Substitutions in a minibinder for a DUF1488 family protein

The target was a DUF1488 family protein from Gammaproteobacteria.

Target sequence: MEEWTFDYDDHEYKINPRSIEFVGACNGNRYVFRVLASTLNDFFETADDRESAIDNYLENMDDIHRAAESVAAENEENEDSPHFYIEAEDLAEFC

Starting binder sequence: SEERKRRALESFERASDHLEDLIRRAEENGRPVSPKKVLIFLRAVERLYRKALASGVDREYARRRYDAVVARGLARIERELEAERRAQ

Modelled complex:
């Protein structure tokens, strides 16, 4: 089992597309994960705006990081950042 | 491989358990649950069910588990839609 670490402050809201990107580290390598703002807001049943997406991420960060570990274990990373995508089904599995 | 099969089974069961927990907690607390949210969980379960079958998980076990959780999810959706109609 590979060990992942995620920093609570290592995330950024992006606008093209509207998303939250966050960073995890495994075996000395850094990887960028992206989850769309609409995916977060739909799943957590909040307004579809920037503030809501950030709040949804921060309030559910531990579960979202567990989802990220699973995604990274089951998929090959993209060559360019973001290396992995988190989808609604991943949130349903872990959140 | 055997590791792939194990991970696929774990993911399928986890998603199935989460949907059942969502419904159970809503029932225990007397709170509604969005049909849209239940549908997101059902899509996750279906995707992972198919992945589990493709990975060689026991077909009879997976089918029974899948059918049970889908039936529960659909029944909850019907209940929520009926409650919405009554509140109008």
């Amino acid at each position: 089992m590979e060990e992942w670490t995620f920093d609570y402050d290592d995330h950024e809201y992006k606008i093209n597309p509207r998303s939250i990107e966050f960073v995890g580290a495994c075996n000395g390598n850094r990887y960028v994960f992206r989850v769309l703002a609409s995916t977060l807001n739909d799943f957590f049943e909040t307004a579809d705006d920037r503030e809501s997406a950030i709040d949804n991420y921060l309030e559910n960060m531990d579960d979202i990081h567990r989802a990220a570990e699973s995604v990274a274990a089951e998929n090959e990373e993209n060559e360019d950042s973001p290396h992995f995508y988190i989808e609604a089904e991943d949130l349903a599995e872990f959140c | 491989s055997e590791e792939r099969k194990r991970r696929a089974l774990e993911s399928f069961e986890r998603a199935s358990d989460h949907l059942e927990d969502l419904i159970r907690r809503a029932e225990e607390n007397g709170r509604p649950v969005s049909p849209k949210k239940v549908l997101i969980f059902l899509r996750a379960v279906e995707r992972l069910y198919r992945k589990a079958l493709a990975s060689g998980v026991d077909r009879e076990y997976a089918r029974r588990r899948y059918d049970a959780v889908v039936a529960r999810g659909l029944a909850r959706i019907e209940r929520e839609l009926e409650a919405e109609r009554r509140a109008q």

Nothing here was measured: every structure and every effect on binding came from a predictive model.

Round 1 made F41M and R47S, both in the binder's second helix, and predicted binding was reduced. F41 had rested against the target's F43 and A92, which methionine only grazed. S47 hydrogen bonded to the target's E89, but elsewhere, despite some new contacts, the binder's K51 lost its salt bridge to the target's E74. A flexible chain may have been a poor substitute for the flat ring, although either change could have been responsible. The starting design remained the incumbent.

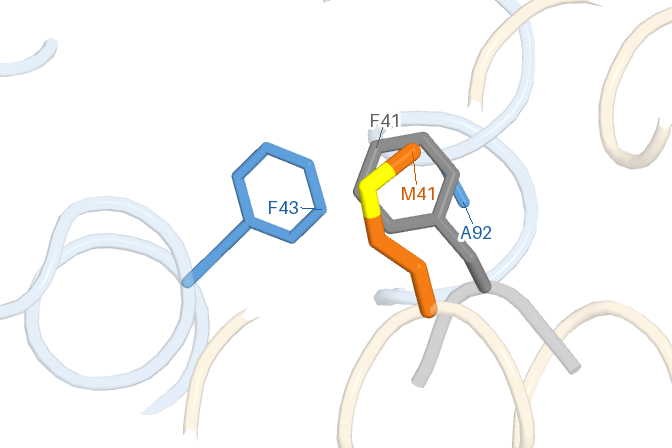
F41M beside the target's F43 and A92, with the old side chain in gray, the new one in orange and target residues in blue. These views use one predicted model apiece and draw its polar contacts as dashes; the description keeps to bonds found in a majority of the models.

Round 2 tested F41V alone, which was computed to be strongly unfavorable. The model could no longer place the binder with confidence. Valine is hydrophobic, but it was probably too short to span the target's F43 and A92, and its branched side chain is less suited to a helix.

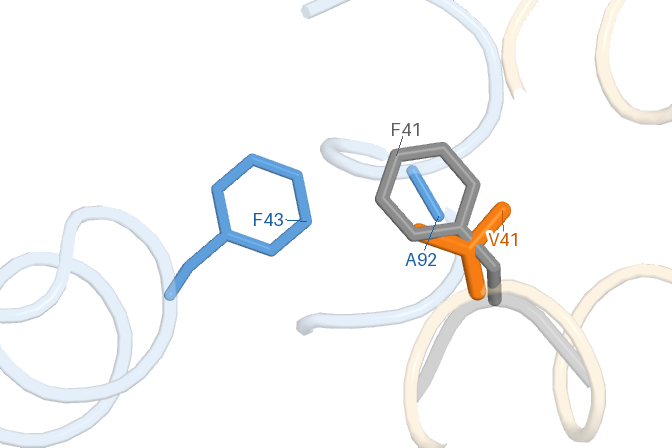
F41V with the target's F43 and A92.

In round 3, S11V in the first helix and K37I in the second greatly reduced predicted binding. S11 had hydrogen bonded to the target's E93, and K37 had lain against the target's F43. Valine has no hydroxyl to offer a carboxylate, which suggested one cause, but with no reliable pose and two changes at once, the cause stayed open.

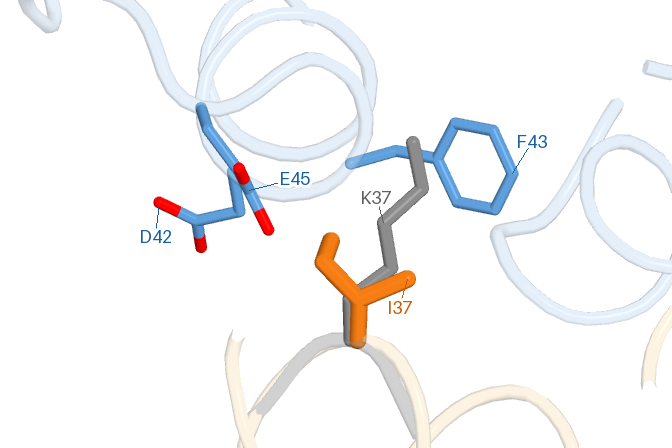
K37I laid onto the earlier design's pose, near the target's D42, F43 and E45.

Round 4 combined R14K in the first helix with S34Y in a loop, a pair predicted to be severely damaging. No dependable complex emerged. R14 had formed a salt bridge with the target's E93 and pressed against both E93 and F94, whereas S34 had only brushed the target's E45. Lysine keeps the charge but lacks arginine's broad, flat guanidinium group. That may have mattered, as may the added bulk of tyrosine.

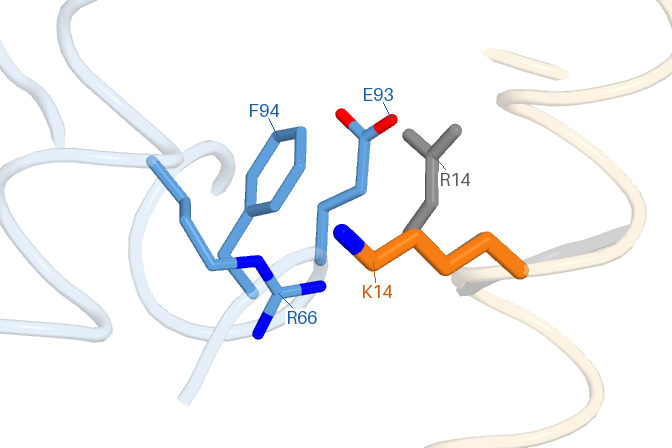
R14K laid onto the earlier design's pose, near the target's R66, E93 and F94.

Round 5 introduced L81E in the third helix and left predicted binding essentially unchanged. Neither leucine nor glutamate made lasting contact with the target, which probably explained why so different a side chain was tolerated. The substitution was not retained.

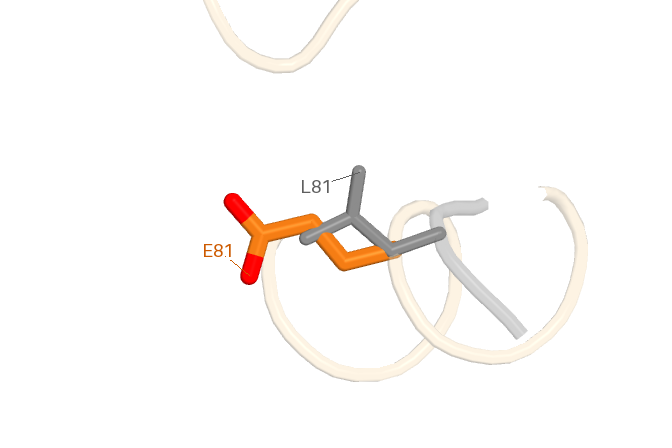
L81E, with no target residue close enough to be drawn.

Round 6 paired R14K with R47Y and was predicted to destabilize the complex greatly. R47 had made only glancing contact with the target's E89, and the variant had no trustworthy pose to inspect. Both designs carrying R14K had now fared badly, suggesting that charge alone was insufficient at position 14, although lysine was never tested there by itself.

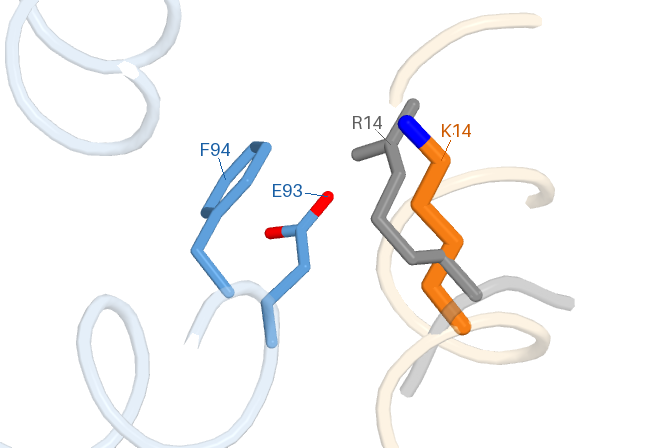
R14K with the target's E93 and F94.

With K51R in the second helix, round 7 improved predicted binding. K51 had formed a salt bridge with the target's E74, yet the arginine scarcely reached that residue in this structure. Meanwhile, the binder's K37 gained a hydrogen bond to the backbone of the target's F43. Arginine is a natural partner for glutamate, but the local contacts did not explain the gain. The K51R design became the incumbent.

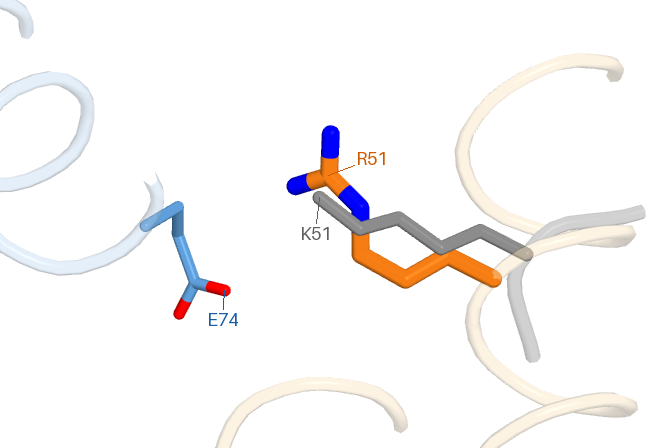
K51R with the target's E74.

Round 8 made S11N, and predicted binding fell sharply. Serine's hydrogen bond to the target's E93 gave way to a marginal contact. The binder's R14 also stopped leaning on E93, and its R7 lost a salt bridge that the incumbent made to the target's E74. Asparagine can donate hydrogen bonds, so size and geometry probably mattered here as well as polarity. This also made S11V a plausible contributor in round 3.

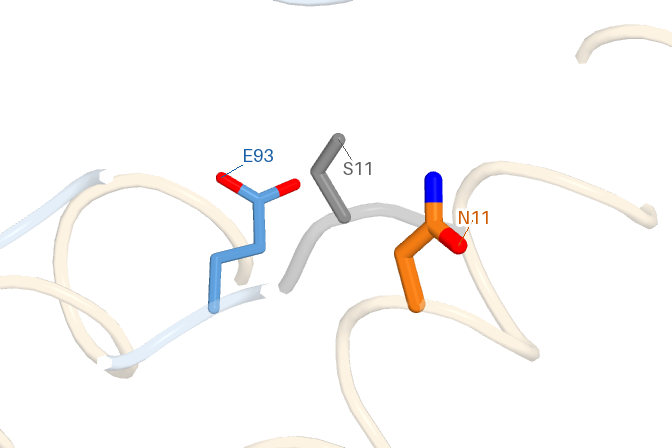
S11N with the target's E93.

R47G, in round 9, was computed to be unfavorable. In the incumbent, R47 formed a salt bridge with the target's D90, while glycine made no persistent contact. Losing the charge pair was a likely cause, and glycine's flexibility may also have weakened the second helix. Arginine stayed.

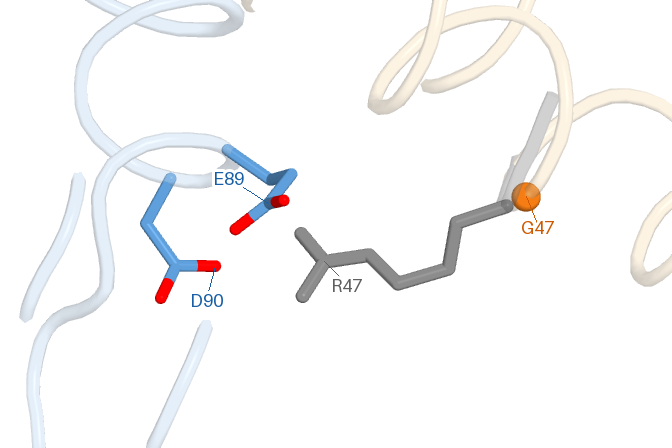
R47G with the target's E89 and D90.

Round 10 brought H18K to the first helix and was predicted to be advantageous. Histidine had hydrogen bonded to the backbone of the target's A92 and E93 and touched F94. Lysine gave up those bonds and lay along E93, F94 and C95, at the end of the target chain. Its long, flexible side chain may have followed this surface better, while its positive charge suited the acidic surroundings. The new incumbent carried H18K and K51R.

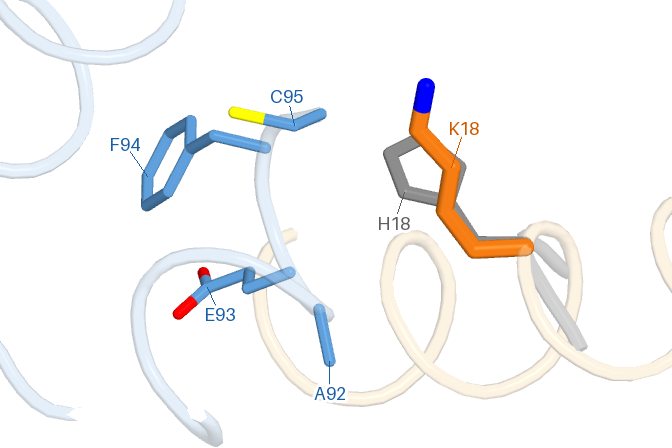
H18K with the target's A92, E93, F94 and C95.

In round 11, R14I was predicted to be highly damaging. Isoleucine kept neither arginine's salt bridge to the target's E93 nor its packing against E93 and F94. The loss spread: S11 let go of E93, K18 of C95 and K37 of F43, although the binder's K18 and R47 found new hydrogen bonds to the target backbone. Arginine had sat close to the like charge of the target's R66, but its reach and pairing with E93 apparently outweighed any repulsion.

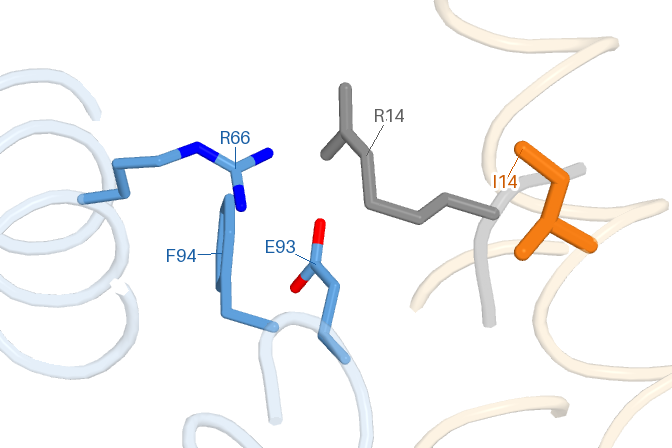
R14I with the target's R66, E93 and F94.

Round 12 tried K37L, which was predicted to be tolerated. Leucine could not make lysine's hydrogen bond to the backbone of the target's F43, but it still packed against that residue. The hydrocarbon part of lysine therefore seemed to supply much of its value, and a positive charge appeared dispensable here. With no clear gain, the incumbent kept K37.

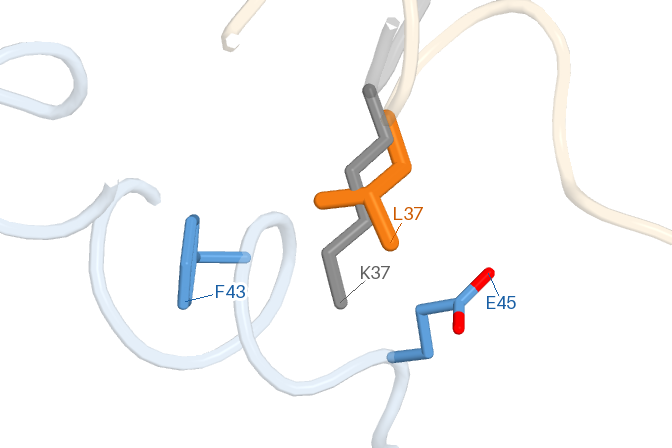
K37L with the target's F43 and E45.

Round 13 placed A44Y in the second helix, with a large drop in predicted binding. Alanine had sat directly against the target's E89, and the tyrosine variant could not be positioned reliably. Where a methyl group already reaches the target, there is often little spare room, so the ring probably obstructed the helix's approach.

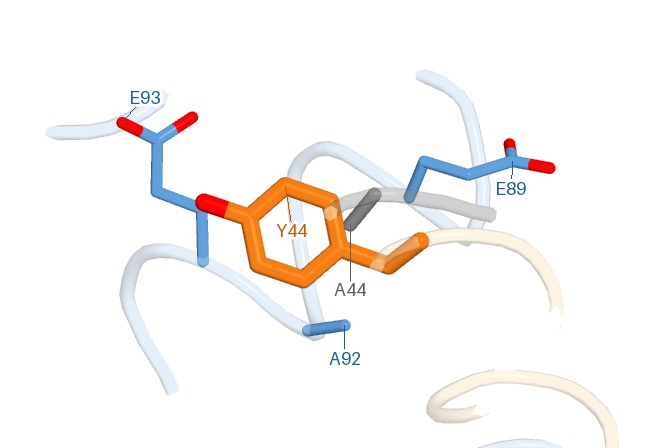
A44Y with the target's E89, A92 and E93.

Round 14 made L39E and L48V, both in the second helix, and together they were predicted to stabilize the complex. Position 39 had no sustained target contact before or after. L48 had pressed on the target's E93, which the shorter valine only skimmed, and the binder's R47 gained packing against the target's E89. Less hydrophobic bulk beside E93 may have let the helix settle closer, but neither substitution was isolated. Both joined H18K and K51R in the incumbent.

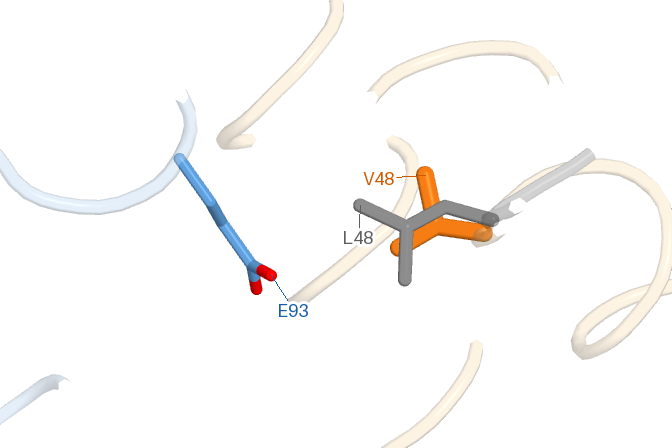
L48V with the target's E93.

Round 15 returned to position 41 with F41L, computed to be strongly unfavorable. Phenylalanine's contacts with the target's F43 and A92 were replaced by an uncertain pose. Leucine is larger than valine and forms helices readily, so general hydrophobicity and helix preference seemed insufficient. Taken with the valine and methionine variants, this pointed to the size and shape of the aromatic ring.

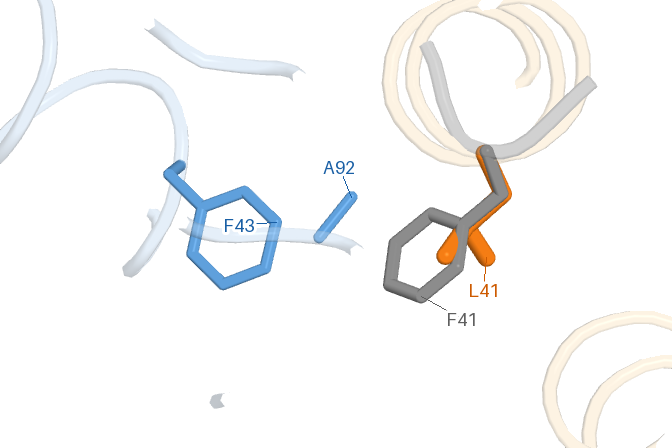
F41L with the target's F43 and A92.

K18W followed in round 16 and greatly reduced predicted binding. In the incumbent, lysine ran along the target's E93, F94 and C95 and now also hydrogen bonded to the backbone of C95. The tryptophan variant gave no credible pose. Since the smaller ring of histidine had been accommodated, tryptophan's bulk was a likely problem, perhaps compounded by the loss of charge.

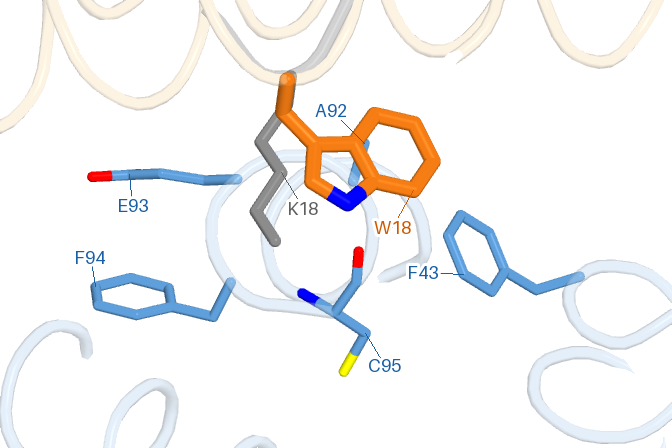
K18W laid onto the earlier design's pose, near the target's F43, A92, E93, F94 and C95.

Round 17 combined K37E with V48I and was predicted to destabilize the complex severely. K37 had engaged the target's F43, V48 had lightly touched its E93, and the new arrangement could not be established. Because leucine had been tolerated at position 37, losing the positive charge was unlikely to be the whole explanation. Glutamate may have been repelled by the target's nearby E45, or isoleucine may have fitted poorly at position 48.

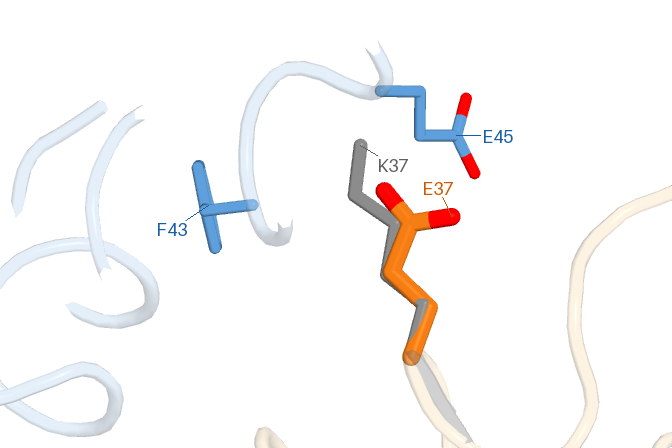
K37E laid onto the earlier design's pose, near the target's F43 and E45.

Round 18 made K18Q and reversed an earlier substitution with R51K, and predicted binding was much reduced. In the incumbent, K18 followed the end of the target chain, and R51 by now packed against the target's E74 and formed a salt bridge with it. The variant had no convincing pose. Both changes removed residues that had earlier improved predicted binding, so their separate costs could not be assigned.

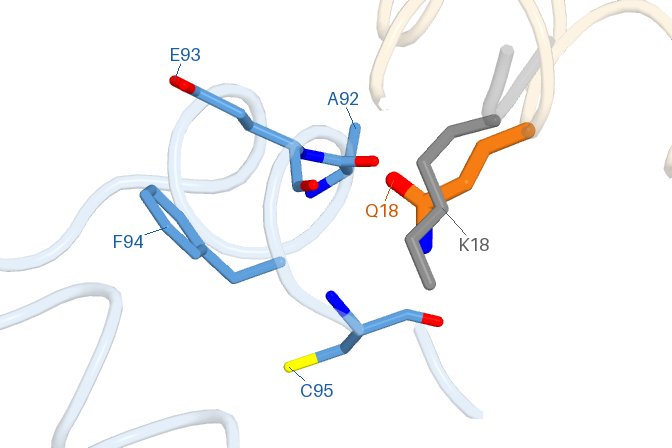
K18Q with the target's A92, E93, F94 and C95.

The best design overall was the incumbent from round 14, carrying H18K, L39E, L48V and K51R. Its interface was modelled with confidence, and its predicted binding was greatly improved over the start.

Final binder sequence: SEERKRRALESFERASDKLEDLIRRAEENGRPVSPKKVEIFLRAVERVYRRALASGVDREYARRRYDAVVARGLARIERELEAERRAQ

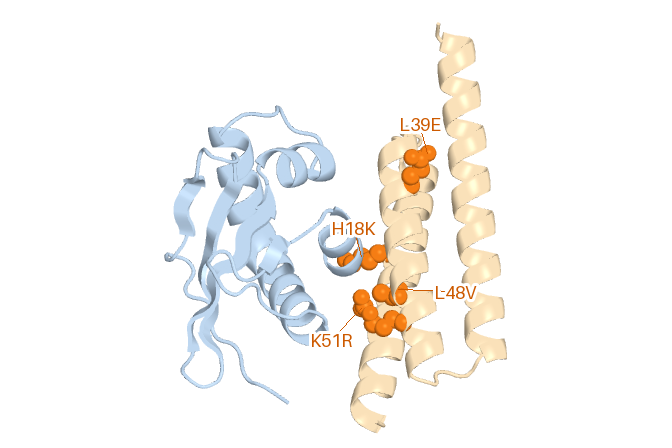
The whole final complex, with the target in pale blue, the binder in pale orange and side chains that differ from the start as orange spheres.

For this target, the predictions favored two helices presenting positive side chains to an acidic surface, together with a closely fitted aromatic contact. On the first helix, they favored a small hydroxyl at position 11 and arginine at 14, both directed at the target's E93, and lysine at 18 along its last residues. On the second, they favored phenylalanine at 41 against the target's F43 and A92, a small residue at 44 against E89, and arginines at 47, facing D90 and E93, and 51, facing E74. Position 37 accepted lysine or leucine against F43, while valine at 48 was supported only in combination with L39E. The binder's R7, I40 and R43 also met the target's E74, A88 and E89, respectively, but were never varied.

The predictions argued against aliphatic replacements for F41, large rings at 18 or 44, asparagine at 11, and loss of the arginines at 14 and 47. More tentatively, they discouraged an acidic residue at 37. Even seemingly conservative substitutions could be costly, suggesting that this surface selected for side-chain shape as well as charge.